A tyrosine on a helix of the cell division protein BolA, from Acidithiobacillaceae, offers a binder both an aromatic ring to lean on and a hydroxyl for hydrogen bonding. Together with its helical neighbours and nearby strands, it forms the site approached here by a nanobody.

The target sequence is: MSKTLLEKALREALTPELLEVRDRTEAHAGHSGASEGGHYELTVVSRRFEGLSALDRHRLVYDVSARIPHIHALAIRAWTPDEHAQRAARRSTGRSRPVVL

The starting nanobody is: EVQLVESGGGVVQPGGSLRLSCAASGFTVSGSILYWYRQAAGIERELIASIYGEGYIRYVKSVKGRFTISRDNSENTMYLQMNSLRAEDTGLYYCAKASEDIMYIGGPFTDLNIYWGQGTLVTVSS

Co-folded model of the target and the binder:
Amino acid sequence: MSKTLLEKALREALTPELLEVRDRTEAHAGHSGASEGGHYELTVVSRRFEGLSALDRHRLVYDVSARIPHIHALAIRAWTPDEHAQRAARRSTGRSRPVVL
Amino acid sequence: EVQLVESGGGVVQPGGSLRLSCAASGFTVSGSILYWYRQAAGIERELIASIYGEGYIRYVKSVKGRFTISRDNSENTMYLQMNSLRAEDTGLYYCAKASEDIMYIGGPFTDLNIYWGQGTLVTVSS
């Protein structure tokens, strides 16, 4: 229910070229917050993010998501199509080096 | 390198107040998404407050109205003002920053992509 509403709202608001909504509620089962709503990981790829800072992109996704009932937790990744294409190109070349912090 | 150092914990009576500080280095707090977590003994860390941009502050129900998150950009420091403290607020308090451009809202995400401070202990007892 909430996942479907969230997907629809994000598609309508941001017209994403890619939208992934992963339900992580079971991974957090048994935590005190799990009974209060769902846990979702979002990947949103949209031209609407072009020219926006990372904070502004996340605010757009959050503002849409906040209208959907029964969402307890979100992890949000917000990319432009160019950024997503660059990540896909790196993955297709077989590079799997660990991220150096 | 990214570092977070919490301070301001201590022992306080129920109903009392404490102000926690999170001194940041290696990044600027004004451009960052920052969090407060706490951990009681035998329980996983729980997110209690987050700040992302001006006007976007979230609290969990158990602390809303009692705790206030803020930051001082000139001191590169985030704060948590804790009022009306209760015994169940006892625990280690951590500030946190995501290592990537990922916004975490609510819930306990035990992702390895989070930078943590060392924690500061808050004990609420009579």

All structures and effects are computed rather than measured, with each effect drawn from a comparison of predicted interfaces. Numbering runs sequentially along each chain and follows no antibody scheme.

At the start, the binder's CDR2 loop lies against target helix residues L55, R59 and Y62, the tyrosine just described. CDR3 runs along a target strand, where binder M103 and I105 form backbone hydrogen bonds with target I76 and L74 respectively. Every replacement is made in the binder, and each step is compared with the best design so far.

The first step combines R58T and D101I. Binder R58 rests on target Y62 and hydrogen bonds to it, while D101 makes a backbone hydrogen bond to target H58. The variant comes out behind in the prediction. It has no reliable placement on BolA, so neither replacement can be singled out, and the starting design stays.

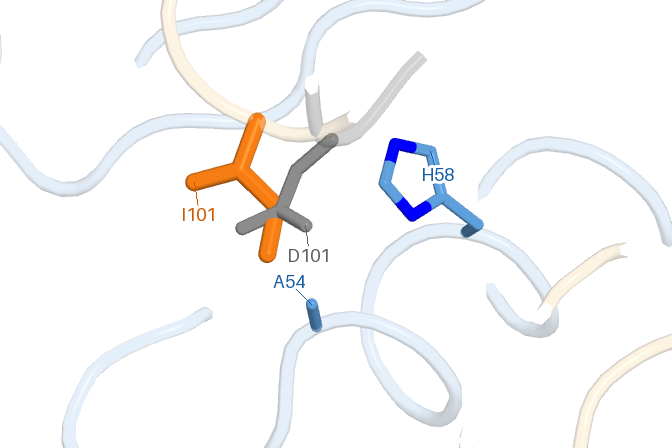
D101I near target A54 and H58, with the variant laid onto the earlier pose, the old side chain gray, the new one orange and target residues blue. These views use one predicted model apiece and draw its polar contacts as dashes; the text counts only contacts that most of the models share.

Step two brings E54D, Y56W and Y104I. E54 has no steady partner, Y56 lies against target R59, and Y104 against target A75. Computed binding goes up, and all three are carried forward. D54 now touches target L55 and forms a salt bridge with target R59, W56 spans target R59 and Y62, and I104 only grazes the strand. Elsewhere, binder E46 gains a hydrogen bond to target S32 and binder F109 reaches target Y40, while binder P108 loses its bond to target H28. Charge pairing and a broader ring plausibly suit the helix, though their contributions cannot be separated.

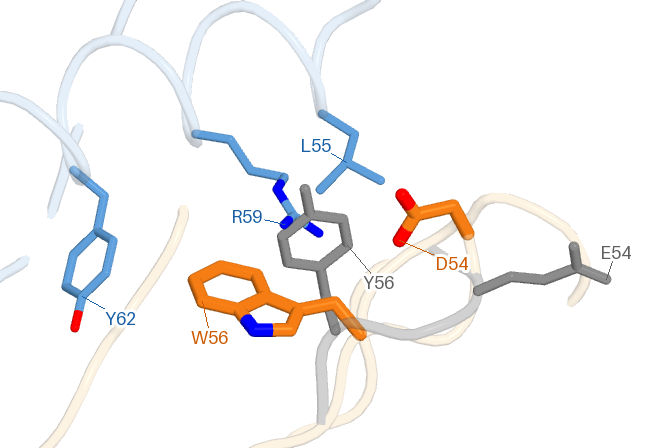
Y56W and E54D beside target L55, R59 and Y62, with the old binder laid onto the new pose.

Next come D101Y, I102W and G107V. D101 by now bonds with target H58 and W79 and pairs its charge with target R87. I102 leans on target R77, and G107 brushes target H39, H72 and A73. The predicted effect is strongly negative. No dependable pose emerges, but three larger side chains may be more than this closely fitted loop can hold.

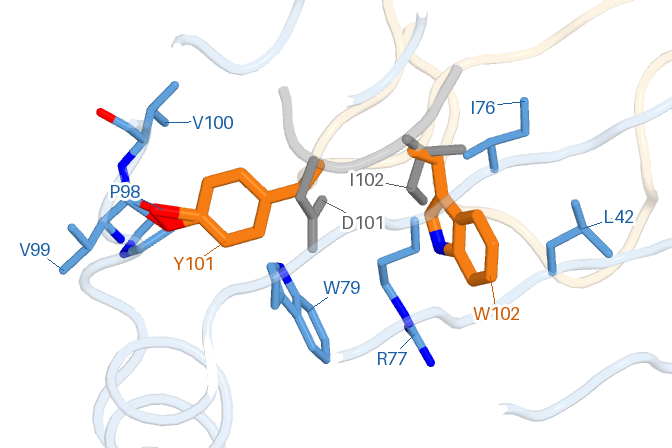
D101Y and I102W with target residues including I76, R77 and W79.

Step four tries D54N, R58W and G107L, changing the salt bridge partner of target R59, the hydrogen bond partner of target Y62 and the glycine near target H39. This design comes out far behind in the prediction. Its position is uncertain, leaving lost polar contacts and crowding as possible causes.

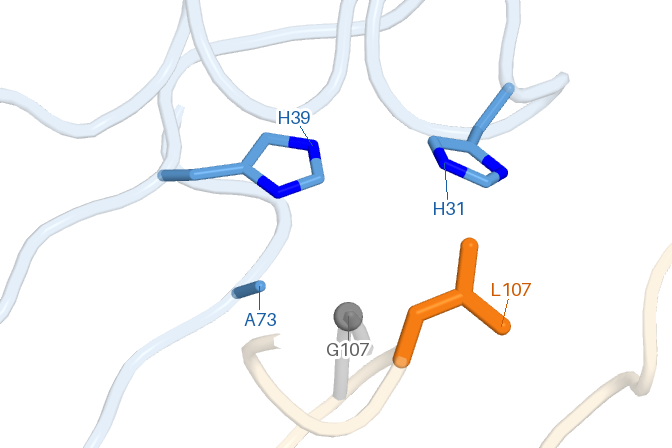
G107L near target H31, H39 and A73.

In step five, I102E alone puts an acid where isoleucine lies against target R77. Computed binding goes down sharply, and the model cannot settle on a pose. An acid beside an arginine looks attractive on paper, but this position probably needs nonpolar contact, which the long arginine side chain can also provide.

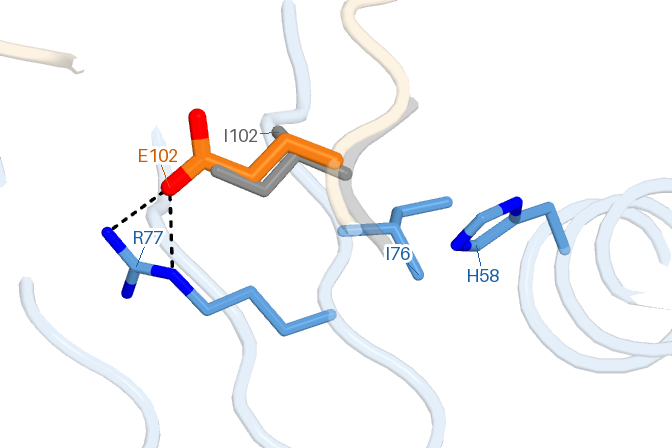
I102E with target H58, I76 and R77.

E100S, I104L and G107K make up step six. The old residues all touch lightly: E100 at target A54 and H58, I104 at target L74 and A75, and G107 at target H39, H72 and A73. The combination is expected to hurt badly. No trustworthy structure explains why, but light contact evidently does not mean a position is free to change.

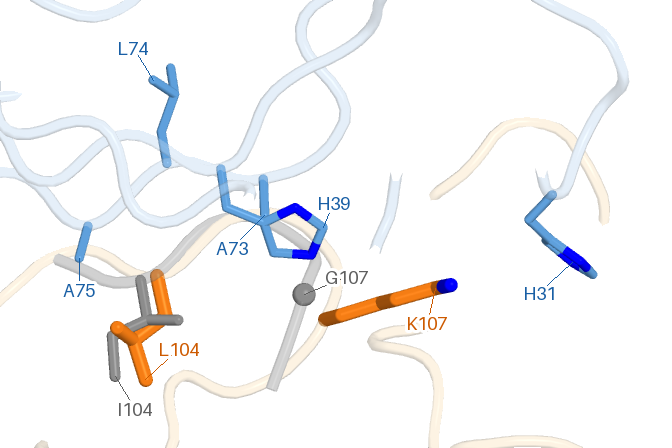
G107K and I104L near target H31, H39, A73, L74 and A75.

Step seven makes G107I by itself, at the glycine that skims target H39, H72 and A73. The predicted effect is large and negative, with no clear docking position. Glycine may be needed because space is tight or because it permits a backbone turn that other residues resist. Either reading fits the earlier variants carrying valine, leucine or lysine here.

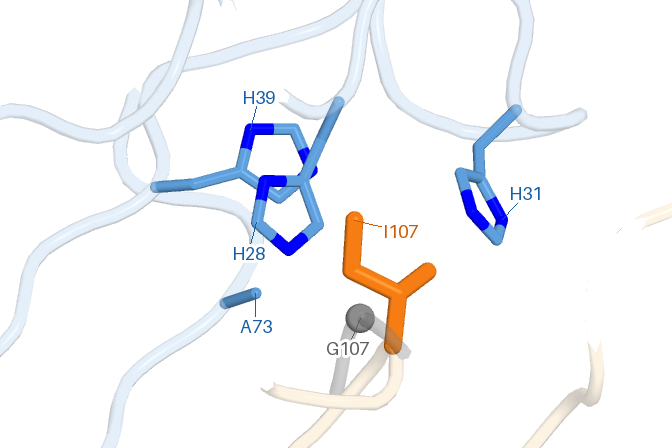
G107I among target H28, H31, H39 and A73.

Step eight joins Y52I, D101Y and F109L. Y52 touches target L55, D101 engages target H58, W79 and R87, and F109 covers target strand residues H39 to E41 and A73 to A75. In the prediction the variant falls far behind. Its pose is unresolved, though losing a broad ring contact and a salt bridge could each be costly.

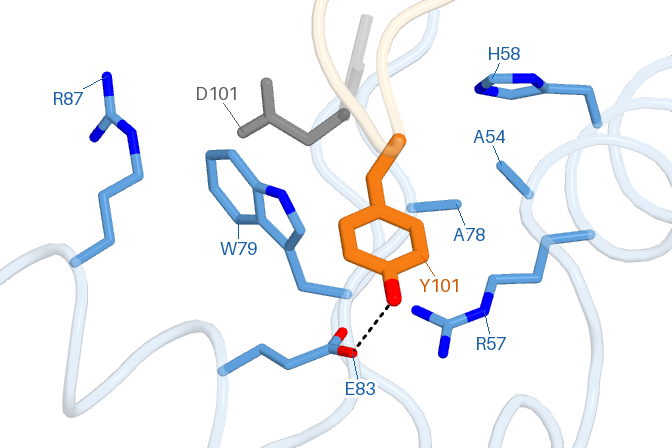
D101Y with target residues including H58, W79 and R87.

With I102T, step nine places a smaller, polar side chain at the contact with target R77. Computed binding goes down. Threonine still reaches that arginine, but the hydrogen bonds from binder E46 to target S32 and from binder R58 to target Y62 disappear. As with glutamate, the likely lesson is that this spot prefers a hydrocarbon surface.

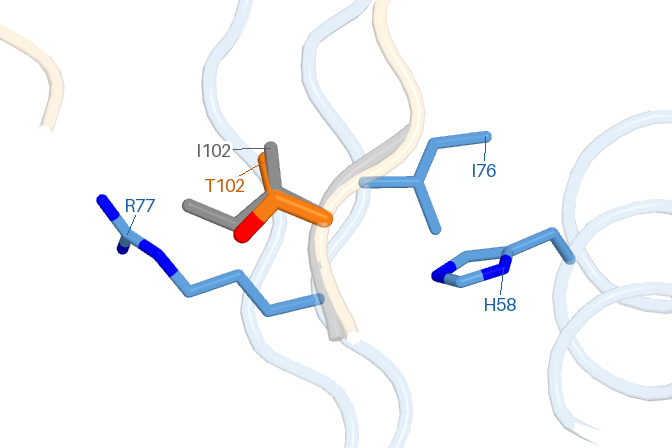
I102T beside target H58, I76 and R77.

Step ten pairs I102L with N113Y. I102 rests on target R77, while N113 has no lasting contact. The pair comes out ahead in the prediction and joins the best design so far. L102 lies across target A75, I76 and R77, whereas Y113 finds no steady partner. Binder I104 settles onto target A75, and backbone hydrogen bonds link binder G107 and P108 to target H39 and H28. Binder D111 no longer sits near the like charge of target E41, although binder Y52 and F109 give up some packing. Leucine's shape may seat the loop better, but an indirect contribution from Y113 remains possible.

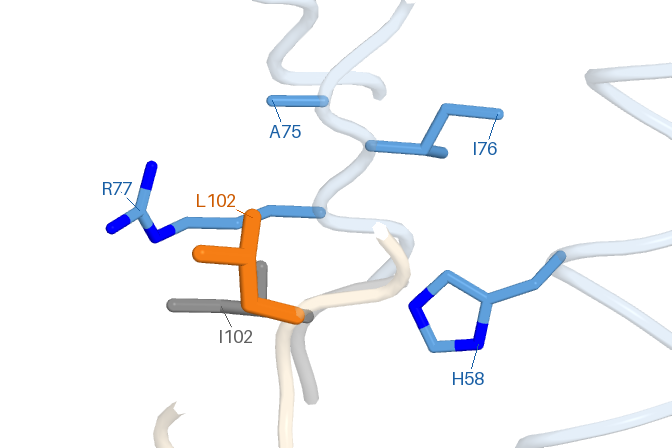
I102L with target H58, A75, I76 and R77.

R58L, I104L and D111P follow in step eleven. R58 hydrogen bonds to target Y62, I104 touches target A75, and D111 forms a salt bridge with target R24. The predicted effect is heavily negative, and the binder cannot be placed with confidence. Leucine and proline cannot reproduce those polar links, and proline may also distort the loop.

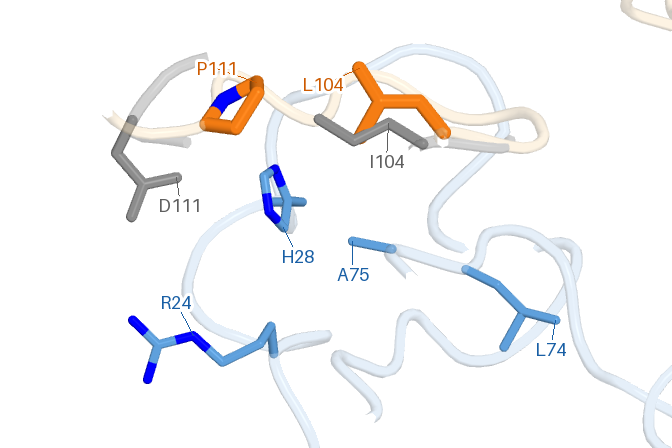
I104L and D111P near target R24, H28, L74 and A75.

Step twelve makes R58Q and M103F. R58 bonds to target Y62, while M103 lies on target H58 and pairs its backbone with target I76. Computed binding drops steeply. Q58 makes no steady contact, while F103 keeps methionine's contacts and adds packing against target I76. Binder E100 gains a salt bridge to target R87, but binder W56, L102 and G107 lose contacts with target Y62, I76 and H39 respectively. The cause may be a looser hold on target Y62, a rigid ring displacing its neighbours, or both.

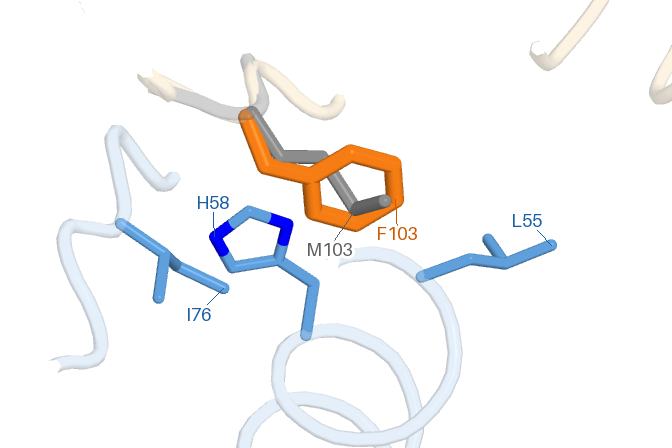
M103F beside target L55, H58 and I76.

Step thirteen introduces L102I, F109G and I114A. L102 covers target A75 to R77, F109 nestles among target R24, H28, H39 and A73 to A75, and I114 has no regular partner. These replacements are expected to hurt greatly. The pose is undetermined; removing the phenyl ring is a natural suspect, although it is not tested alone.

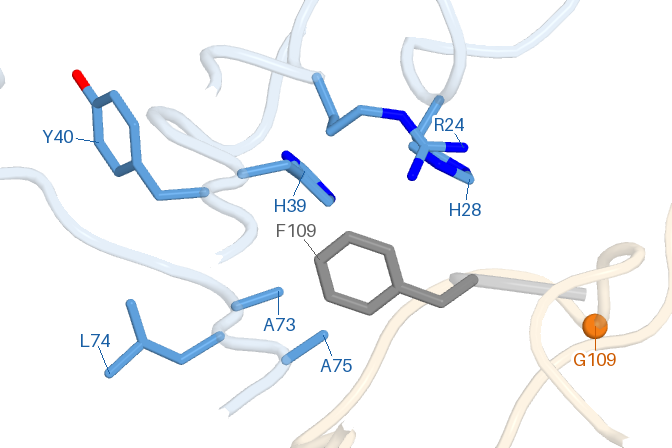
F109G with target residues including R24, H39, Y40 and L74, the variant laid onto the earlier pose.

In step fourteen the replacements are Y52R, W56N and I104V. Y52 grazes target L55, W56 covers target R59 and Y62, and I104 meets target A75. The design lands far behind in the prediction, without a credible pose. It plausibly suffers from lost aromatic surface, or from added positive charge near target R59.

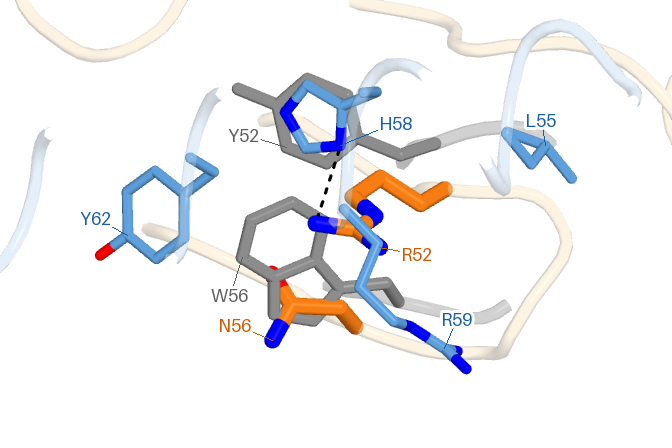
Y52R and W56N near target L55, H58, R59 and Y62.

Step fifteen tests M103L, at the residue resting on target H58 and backbone bonded to target I76. The predicted effect is negative. Leucine preserves both contacts and also presses against target I76, so the contacts do not explain the loss. Methionine's flexible, unbranched chain may simply fit better than leucine or phenylalanine.

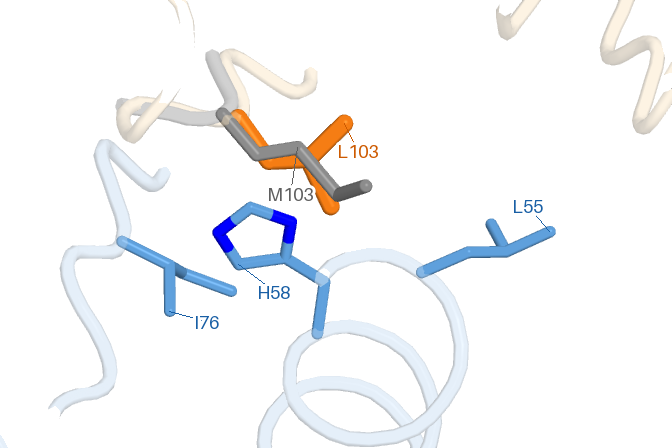
M103L beside target L55, H58 and I76.

Step sixteen makes I33Y in CDR1, where isoleucine has no steady contact with BolA. Computed binding goes up, and the replacement is kept. Y33 lies against target L55 and H58, hydrogen bonding to the backbone of the former and also to the latter. Tyrosine's reach and hydroxyl probably add enough to outweigh the backbone bonds lost from binder G107 and P108 to target H39 and H28.

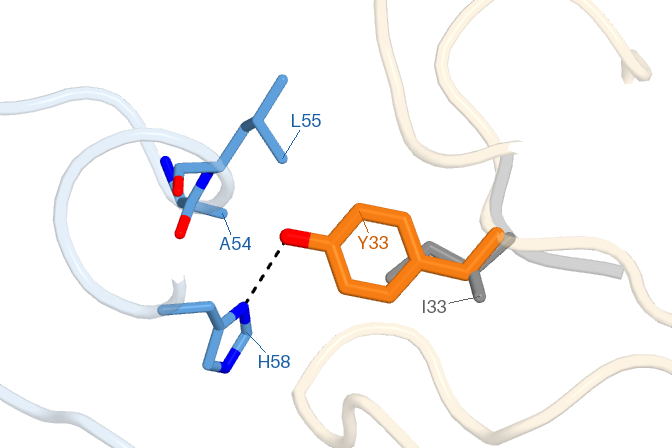
I33Y with target A54, L55 and H58.

W56D, L102W and I105L arrive together in step seventeen. W56 spans target R59 and Y62, L102 touches target A75 and R77, and I105 meets target Y62 while backbone bonded to target L74. The variant comes out well behind in the prediction, a large loss. D56 touches only target L55, whereas W102 and L105 both widen their contacts, and binder D111 ends up near the like charge of target E41. Uncovering the helix, crowding the strand and charge repulsion could all contribute.

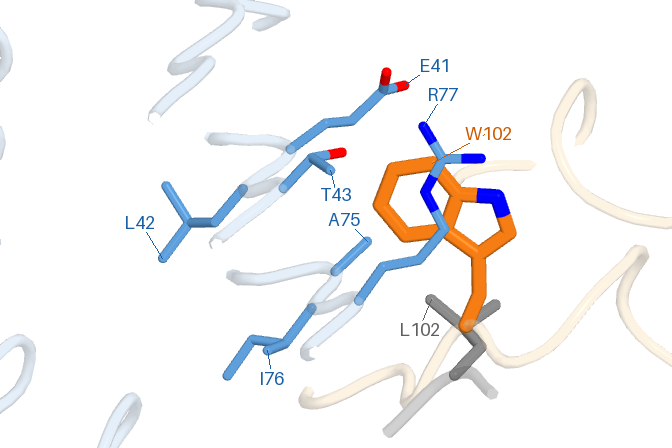
L102W with target residues including E41, A75, I76 and R77.

Step eighteen lengthens an acid with D54E. In the best design so far, D54 only brushes target L55. Computed binding is essentially unchanged, and aspartate stays. E54 touches just as lightly, while binder W56 gains contact with target L55 and binder P108 regains its bond to target H28. Neither acid shows the earlier salt bridge, which may be why length matters little.

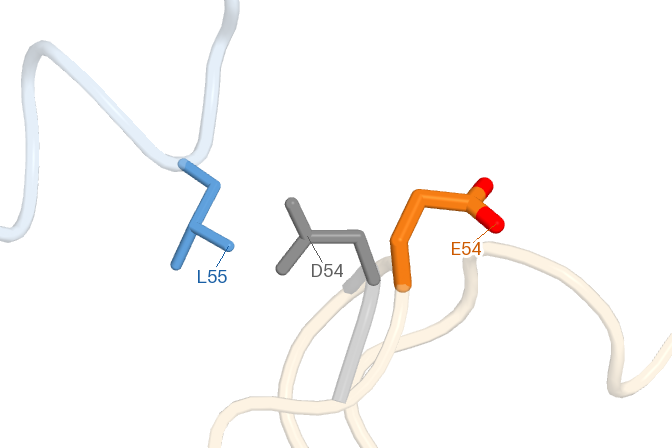
D54E near target L55.

Step nineteen applies Y52D to another residue in faint contact with target L55. The predicted effect is strongly negative. D52 packs against that leucine, binder E100 gains a salt bridge to target R77, and binder P108 bonds to target H28, none of which explains a loss. A charge beside leucine may be costly to strip of water, or the tyrosine may support the neighbouring binder loops.

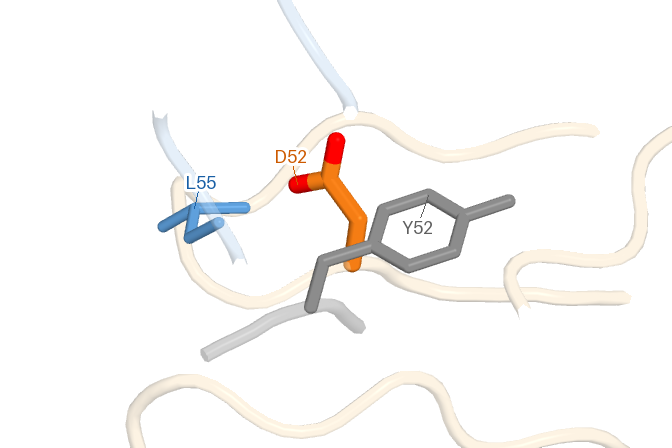
Y52D near target L55.

The best design overall comes from step sixteen. It carries I33Y, E54D, Y56W, I102L, Y104I and N113Y, has a confidently modelled interface, and comes out far ahead of the start in the prediction.

Its sequence is: EVQLVESGGGVVQPGGSLRLSCAASGFTVSGSYLYWYRQAAGIERELIASIYGDGWIRYVKSVKGRFTISRDNSENTMYLQMNSLRAEDTGLYYCAKASEDLMIIGGPFTDLYIYWGQGTLVTVSS

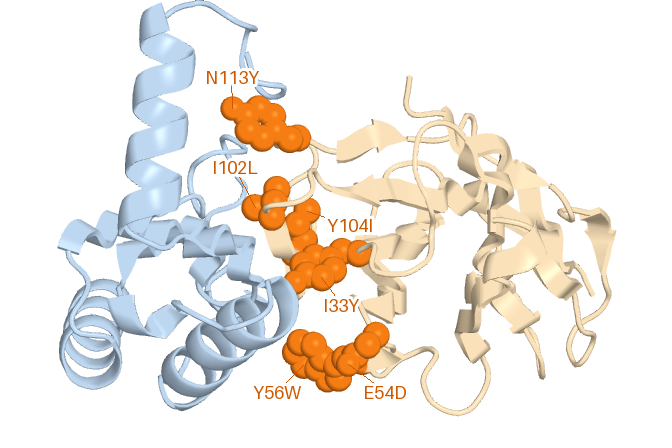
The final complex, with the target pale blue, the binder pale orange and side chains that differ from the start as orange spheres.

The predictions favor a binder that holds BolA's helix and strand together. On the helix, they favor tyrosine at binder position 33 against target L55 and H58, the only gain traced to a single replacement. The favored design also lays W56 across target R59 and Y62 and bonds its R58 to target Y62, although these positions are only varied alongside others. Along the strand, binder M103 and I105 supply backbone pairing, with methionine preferred at 103, a medium nonpolar side chain such as leucine at 102, and the ring of F109 spread over the sheet. Binder acids D101 and D111 complete the interface by pairing with target R87 and R24.

The predictions argue against bulk at binder position 107, polar or acidic side chains at 102 and aspartate in place of Y52, while either acid serves at 54. Extra contacts do not reliably raise computed binding here, and residues that scarcely meet the target, such as binder G107 and Y52, can be among the costliest to replace.